The target is the ATP11 protein from Oligohymenophorea, possibly a single domain of it, and the binder is an antibody Fv placed on a site made of helices, strands and loops.

Target sequence: MKLSLIERESRDNVVDIWMKYHNNRNENVAYAISKKEYQKLTDRVKQSPMFLMPVKKNENDGNHFMMIGQGQEKTFMYTFLEDFKNNQTNAQPYFVLTIFDELLDKKDIALVRGDIINYKIDKNQANMVLNYSLSSYLKDDLYNKFVYNFNHQTHEFSFDDFKSHFKLE

Starting antibody: VH: QVQLVQSGAEVKKPGASVKVSCKASGYIFGPVLINWMRQAPGQGLEWMGWIFPATGVTTYADKFQGRVTFTLDTSISTAYMELSRLRSDDTAVYYCARSRLLGYGILEYWGQGTLVTVSS VL: DVVMTQSPLSLPVTLGQPASISCRSSQSLLLSNGLNILHWYLQKPGQSPQLLIYLASNRASGVPDRFSGSGSGTDFTLKISRVEAEDVGVYYCMQAFQSPLTFGQGTKLEIK

Co-folded model of the target and the binder:
Amino acid sequence: MKLSLIERESRDNVVDIWMKYHNNRNENVAYAISKKEYQKLTDRVKQSPMFLMPVKKNENDGNHFMMIGQGQEKTFMYTFLEDFKNNQTNAQPYFVLTIFDELLDKKDIALVRGDIINYKIDKNQANMVLNYSLSSYLKDDLYNKFVYNFNHQTHEFSFDDFKSHFKLE
Amino acid sequence: QVQLVQSGAEVKKPGASVKVSCKASGYIFGPVLINWMRQAPGQGLEWMGWIFPATGVTTYADKFQGRVTFTLDTSISTAYMELSRLRSDDTAVYYCARSRLLGYGILEYWGQGTLVTVSS
Amino acid sequence: DVVMTQSPLSLPVTLGQPASISCRSSQSLLLSNGLNILHWYLQKPGQSPQLLIYLASNRASGVPDRFSGSGSGTDFTLKISRVEAEDVGVYYCMQAFQSPLTFGQGTKLEIK
């Protein structure tokens, strides 16, 4: 979708068009954040680029597998933790978030797209990963406990608290 | 300054088990792996596997699968390697070493080594 | 498993002269991003191994510039431009391209 084509729309209409366009597609998920959220997110990604992110096999089941997320500037790449058991150099992503800031100043909005690669996760799982990732960076308590500690204070990172928060068992 | 300090030398009989500790001190940066290697007297280095301290996830080299267990005590920043059903050819110096999770397997910091002697 | 083969296994060198150590892997260590996943370690007498060169050609922190690494794919070389007494020990190459991580047999460097 070309952002220039929706530039004249109101903020709410831009979000509606973005969400409808991507929600009708199996290979994408979509979201939108404010300029204030964008600034907080990008600052925190620069400070703490790596994070742990679960993928649940369904919404009501504690069964899961784990991804390592890496943020760089306006992109998040997600790789399966299991893949590193056989190949410590495997950085193949299976989910990628991209943040688009072209309308940031004009409409107080950054658009977010998640791209599913090789169908290793489904659309429901991708939506959960997108929402968990953003909330982990944007909610101060979650950021401090699960992202900052993971990058900077590993002895303060509690995997038990992490599992409890995400209802993984 | 990162330091990996291992437990002292051990003498064991065939069939016994040994548990070697590796205590990390100084700055610990979250996305790291603790690797275990061994070196038989006068011989080269052999990788045994790693543990990811943040989650407890492990991987073991096939040769040691079923005999080795990696564990953690995060409260004292210590990783453990336990090797069971010891044989005389398990006599070696055992090393822990740290790598970064997405760091291309670079073994940047090594413990001082622990001699395990297996003799009847 | 990736087999790592070093030559020579014994390397007597006159102090101040150059030294060269070869490492060959049974398969390519070249990743699609252009990095060679090969590292060099030095084990000085009575010590644990220490990192010397990473990703084929990058010197670790504190390593003198008389050490250099080169090569790509399956063939790699460690060079010391002028050997000093403190360089004595066993040099190992190691691949981390895939599990299990594997080391060369070692090259024992001695002063003549």

The site has a hydrophobic portion, including target Met50, Leu52, Ile68, Leu81, Phe84, Phe150, Phe157 and Phe159. Its polar portions include the stretch from Lys85 to Asn90, along with Asn151 and His152. Residues are numbered sequentially along each chain, without an antibody numbering scheme. All structures and binding effects here are computed, and confirming them would take experiments.

What happens when heavy-chain I28T and L102M are combined with light-chain S99N? In the starting antibody, heavy-chain Ile28 in CDR-H1 grazes target His152 and Thr154, and heavy-chain Leu102 in CDR-H3 rests against target Met50, Gln70 and Phe84. Light-chain Ser99 in CDR-L3 hydrogen-bonds to the backbone of target Lys85 and Asn86.

The design ranks better and becomes the running best. Thr28 lightly touches target Asn151 and His152, Met102 keeps target Met50 and Phe84 but leaves Gln70, and Asn99 retains the bond to target Lys85. Heavy-chain Val57 gains contact with target Lys85, while heavy-chain Trp50 loses target Gln88. Flexible methionine may fit the hydrophobic surface more comfortably, but no edit can be credited separately.

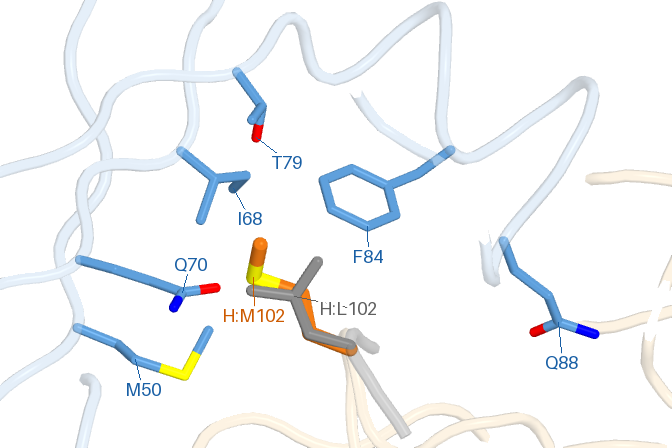
Heavy-chain L102M is shown with the old side chain in gray, the new one in orange, and target Met50, Ile68, Gln70, Thr79, Phe84 and Gln88 in blue. Only one of the repeated predictions is pictured each time, with dashes for its possible hydrogen bonds; only those that persist from model to model count as bonds in the text.

How do heavy-chain W50F and Y104Q fare together with light-chain N99L? Trp50 in CDR-H2 lies against target Phe84 and Lys85, Tyr104 in CDR-H3 meets target Thr89, and Asn99 bonds to the backbone of target Lys85.

These edits are expected to hurt and are dropped. Phe50 contacts target Gln88 in place of the tryptophan's partners, and Gln104 still reaches target Thr89. Leu99 sits against target Asn86 and Gln88 without the hydrogen bond. A smaller ring and a missing polar group are plausible costs, though their shares are unknown.

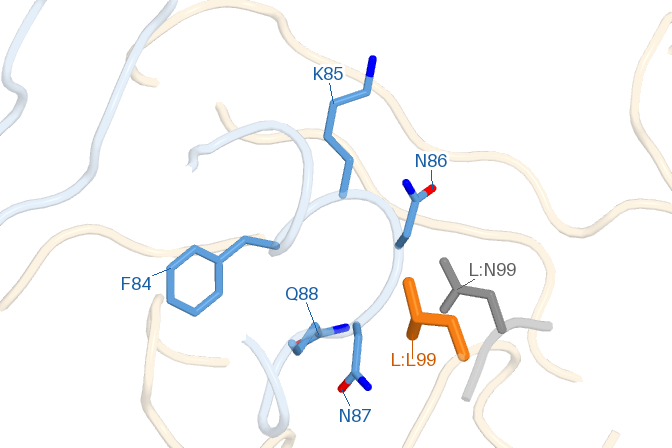
Light-chain N99L appears beside target Phe84, Lys85, Asn86, Asn87 and Gln88.

What does heavy-chain V32Y do, given that Val32 in CDR-H1 has no lasting contact with the target?

It ranks far worse, so valine stays. The antibody can no longer be placed reliably, leaving no new contacts to interpret. Perhaps the bulky tyrosine crowds the interface or distorts CDR-H1, since a residue can shape a loop without touching the target.

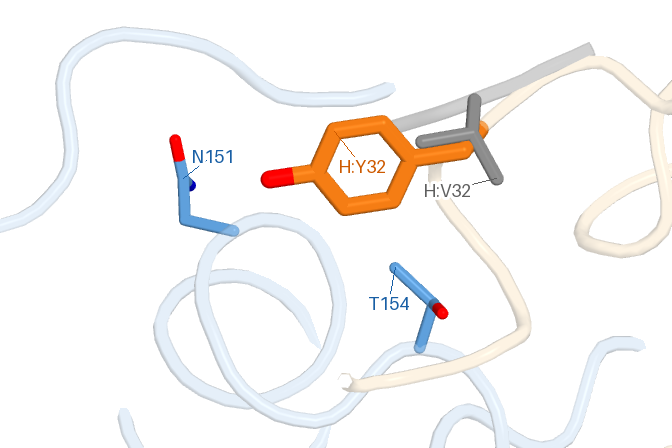
Heavy-chain V32Y is laid onto the earlier design's pose, near target Asn151 and Thr154.

What follows from heavy-chain L33Q with light-chain F97Q and N99E? Leu33 in CDR-H1 just reaches target Gln88, the backbone of Phe97 in CDR-L3 hydrogen-bonds to target Thr89, and Asn99 bonds to the backbone of target Lys85.

The combination is expected to hurt greatly and is set aside. No dependable pose emerges. The glutamines may remove hydrophobic support from their loops, and a charged glutamate side chain cannot donate a hydrogen bond as asparagine can. Any of these edits could be responsible.

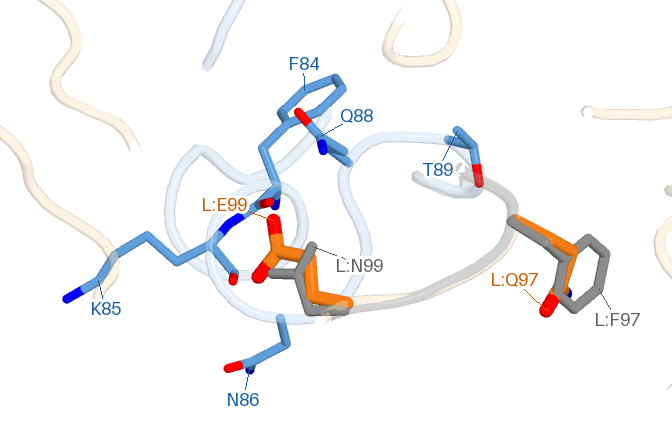
Light-chain N99E and F97Q are overlaid on the earlier design's pose, with target Phe84, Lys85, Asn86, Gln88 and Thr89.

Heavy-chain Gly105 in CDR-H3 only brushes target Thr89. How does G105T compare with the running best?

It ranks worse, and glycine is retained. Thr105 forms a hydrogen bond to target Gln88, while heavy-chain Tyr27 loses its bond to target His152. Glycine allows backbone shapes that a branched residue resists, so the new bond may come at the price of a strained loop.

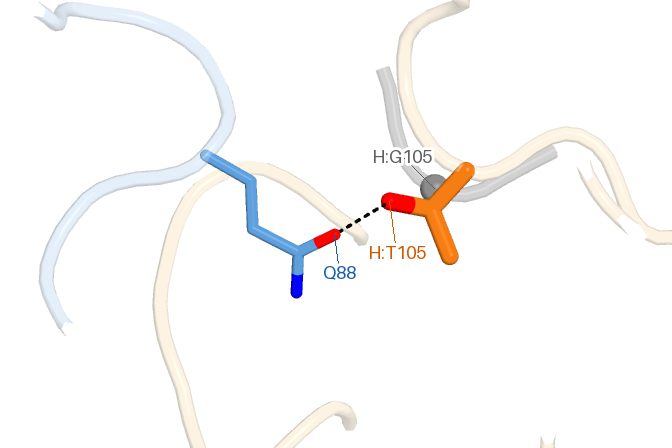
Heavy-chain G105T is drawn with target Gln88.

What is the effect of heavy-chain V57A, which shortens a CDR-H2 side chain resting on target Lys85?

The ranking is about the same, and the running best stands. Ala57 makes only glancing contact with target Leu81 and Lys85, while heavy-chain Met102 picks up target Ile68. Either the valine contact contributes little or the gain elsewhere offsets its loss.

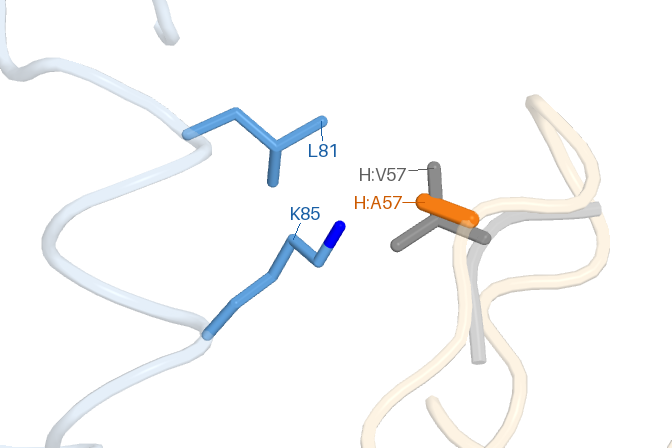
Heavy-chain V57A is shown next to target Leu81 and Lys85.

Where does heavy-chain Y104T land, when the existing tyrosine leans on target Thr89?

This design ranks worse and is not kept. Thr104 scarcely reaches target Thr89, although heavy-chain Met102 again gains target Ile68. The broad ring probably supplies packing that a smaller polar side chain cannot, which would also fit the earlier design containing Y104Q.

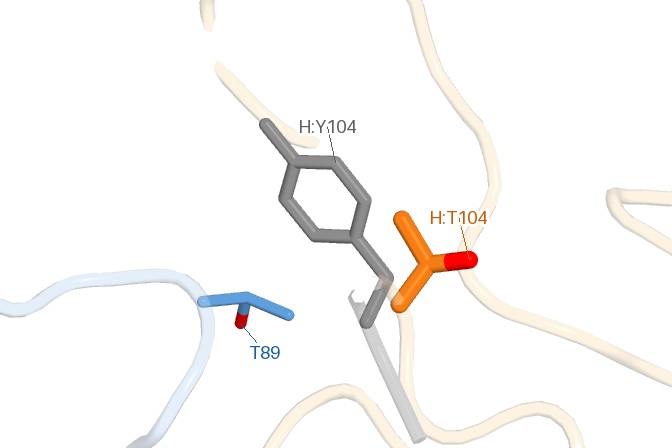
Heavy-chain Y104T appears with target Thr89.

What comes of heavy-chain Y27M and T55Y plus light-chain N99E? Tyr27 in CDR-H1 hydrogen-bonds to target His152, Thr55 in CDR-H2 nestles against target Leu52 and Phe159, and Asn99 bonds to the backbone of target Lys85.

Together they rank far worse and are discarded. The predicted complex is too uncertain to assign contacts. Tyrosine may be too large for heavy-chain position 55. N99E has now appeared in two designs without a reliable pose, which makes it suspect, but both carry other edits.

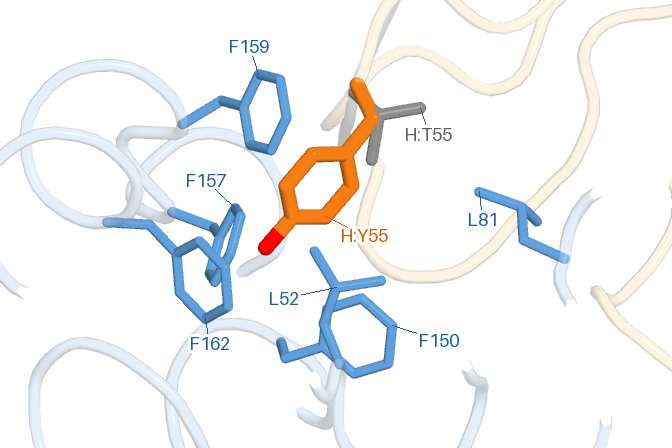
Heavy-chain T55Y is superimposed on the earlier design's pose among target Leu52, Leu81, Phe150, Phe157, Phe159 and Phe162.

Heavy-chain Phe52 in CDR-H2 sits against target Phe150. What should be expected of F52K?

The edit is expected to hurt severely, so phenylalanine remains. The antibody finds no convincing placement. The likely reason is that lysine removes aromatic packing and brings a charge to a hydrophobic surface, where shedding its water is costly.

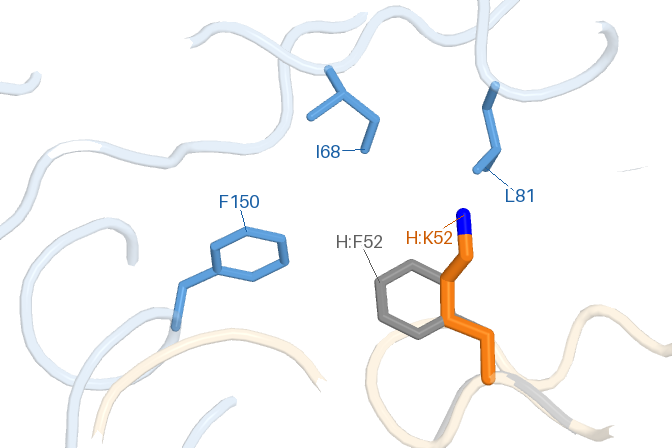
Heavy-chain F52K is laid onto the earlier design's pose, beside target Ile68, Leu81 and Phe150.

How does heavy-chain F29S fare, replacing a CDR-H1 ring that contacts target Pro49 and His152?

It ranks roughly level with the running best and is not adopted. Ser29 only skims target Asn151, and heavy-chain Tyr27 loses its hydrogen bond to target His152. In this background, the contacts around that histidine appear dispensable.

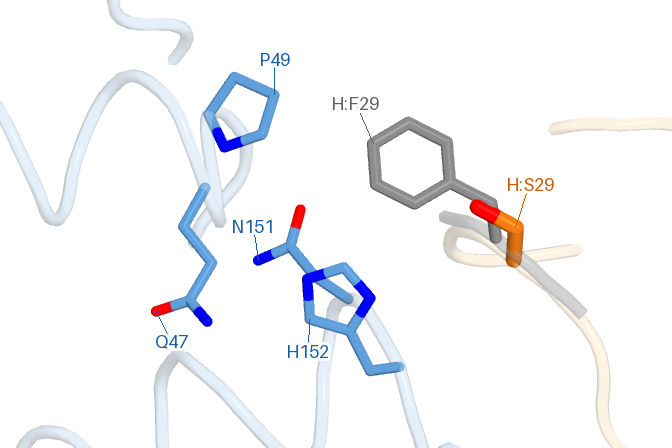
Heavy-chain F29S is shown with target Gln47, Pro49, Asn151 and His152.

What does heavy-chain R100K change, given that Arg100 in CDR-H3 makes no persistent target contact?

The design ranks better, and Lys100 joins the running best. Lysine has no steady target contact either, so the contacts do not explain the gain. Both residues are positively charged, and an indirect effect on loop shape is only a guess.

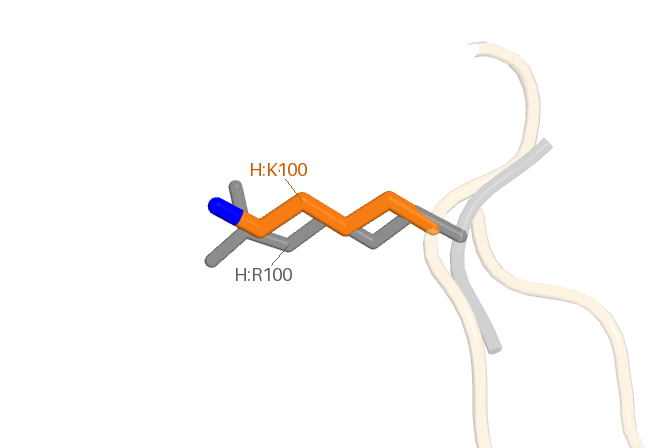
Heavy-chain R100K is shown with no target residue close enough to draw.

With heavy-chain Lys100 in place, what does heavy-chain F29S do? Here Phe29 rests on target His152.

This time the edit ranks worse, and phenylalanine stays. Ser29 again just grazes target Asn151, so lost packing on the histidine may be the cost. The contacts do not show why it matters more now, but the effect of an edit may depend on its background.

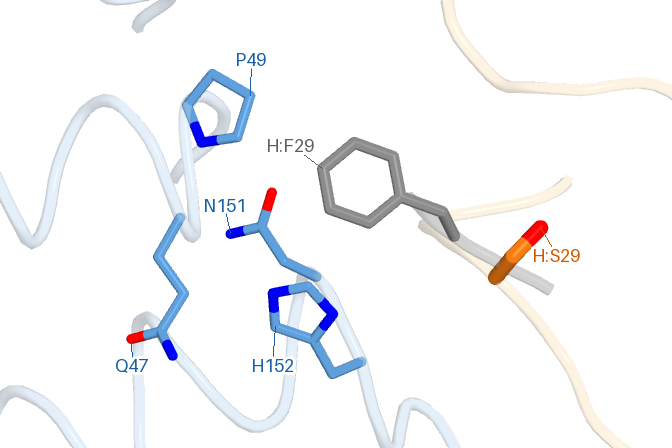
Heavy-chain F29S is drawn near target Gln47, Pro49, Asn151 and His152.

Heavy-chain Thr55 contacts target Leu52 and Phe159. What happens with T55V, which swaps its hydroxyl for a methyl group?

The swap is expected to help and is carried into the running best. Val55 keeps target Phe159 but no longer presses on Leu52, and heavy-chain Met102 loses a contact with target Gln70 that it has in the preceding running best. The benefit therefore probably lies in chemistry: valine preserves the compact, branched shape without placing a hydroxyl in nonpolar surroundings.

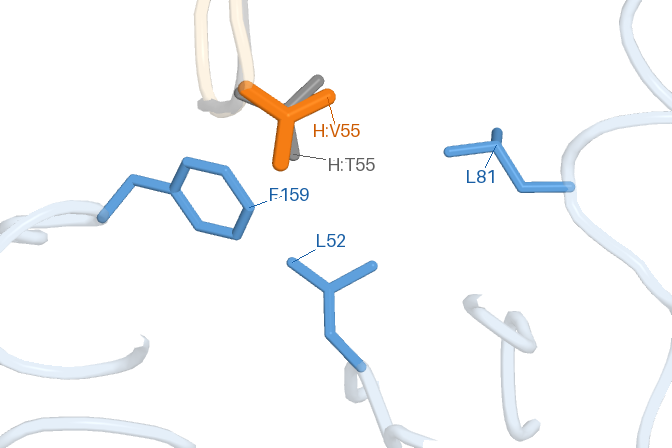
Heavy-chain T55V appears among target Leu52, Leu81 and Phe159.

How does a design with heavy-chain T28I and V57F and light-chain A96G compare? Thr28 lightly touches target His152, Val57 lies against target Lys85, and the backbone of Ala96 in CDR-L3 hydrogen-bonds to target Thr89.

It ranks far worse, and none of its edits is kept. Ile28 brushes target His152 and Gln153, Phe57 spreads over target Leu81, Glu82 and Lys85, and Gly96 loses the bond to target Thr89. Light-chain Asn99 gains bonds to the backbone of target Phe84 and Asn86. However, heavy-chain Leu33 and Trp50 lose their packing on target Phe84 and Lys85, respectively, and heavy-chain Thr59 trades its hydrogen bond to target Lys85 for simple packing. The larger ring may shift the interface, or glycine may loosen CDR-L3, but these effects cannot be separated.

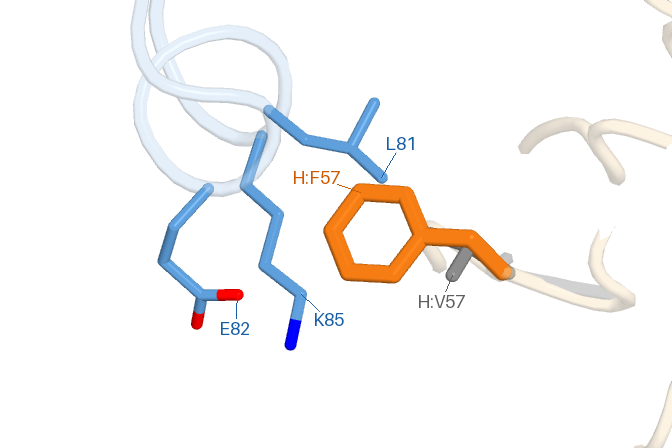
Heavy-chain V57F is shown beside target Leu81, Glu82 and Lys85.

What results from light-chain L101Q, at a CDR-L3 leucine in marginal contact with target Gln88?

The ranking hardly moves, so the running best is unchanged. Gln101 hydrogen-bonds to target Gln88, as does heavy-chain Trp50. These bonds may simply replace ones the same groups would make with water, leaving little net gain.

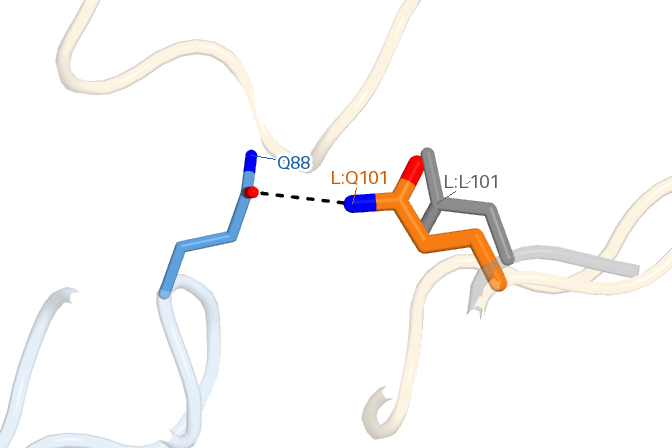
Light-chain L101Q is drawn with target Gln88.

The best design overall carries heavy-chain I28T, T55V, R100K and L102M with light-chain S99N. It ranks far better than the starting antibody, and its interface is predicted with confidence.

Final antibody: VH: QVQLVQSGAEVKKPGASVKVSCKASGYTFGPVLINWMRQAPGQGLEWMGWIFPAVGVTTYADKFQGRVTFTLDTSISTAYMELSRLRSDDTAVYYCARSKLMGYGILEYWGQGTLVTVSS VL: DVVMTQSPLSLPVTLGQPASISCRSSQSLLLSNGLNILHWYLQKPGQSPQLLIYLASNRASGVPDRFSGSGSGTDFTLKISRVEAEDVGVYYCMQAFQNPLTFGQGTKLEIK

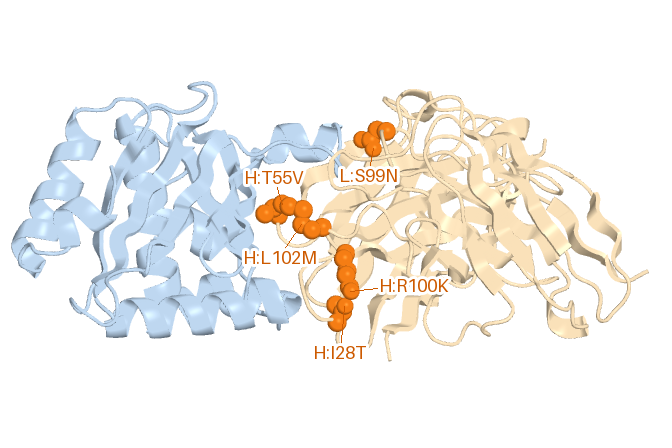
The whole final complex is shown with the target in pale blue, the binder in pale orange, and side chains that differ from the start as orange spheres.

Against this target, the predictions favor nonpolar heavy-chain residues over the hydrophobic surface. Heavy-chain Pro31, Phe52 and Ala54 gather around target Phe150, and compact Val55 meets target Phe159. Heavy-chain Leu33 and Trp50 contact target Phe84, while heavy-chain Leu101 and Met102 cover target Met50, Ile68 and Phe84.

Along the polar portions, the favored design relies on backbone hydrogen bonds. Heavy-chain Thr59 and light-chain Asn99 offer neutral polar side chains to the backbone around target Lys85. The backbones of light-chain Ala96 and Phe97 engage target Thr89, and that of heavy-chain Gly30 engages target Asn151. Elsewhere in the heavy chain, the predictions prefer tyrosine at 104, glycine at 105, lysine at 100 and, alongside that lysine, phenylalanine at 29.

They argue most clearly against lysine at heavy-chain 52 and a bulky ring at heavy-chain 32. Large rings at heavy-chain 55 or 57 and glutamate at light-chain 99 also deserve caution, though they appear only in combinations. Added hydrogen bonds to target Gln88 bring no predicted gain, so matching side-chain size and polarity to the surface looks more useful than simply adding contacts.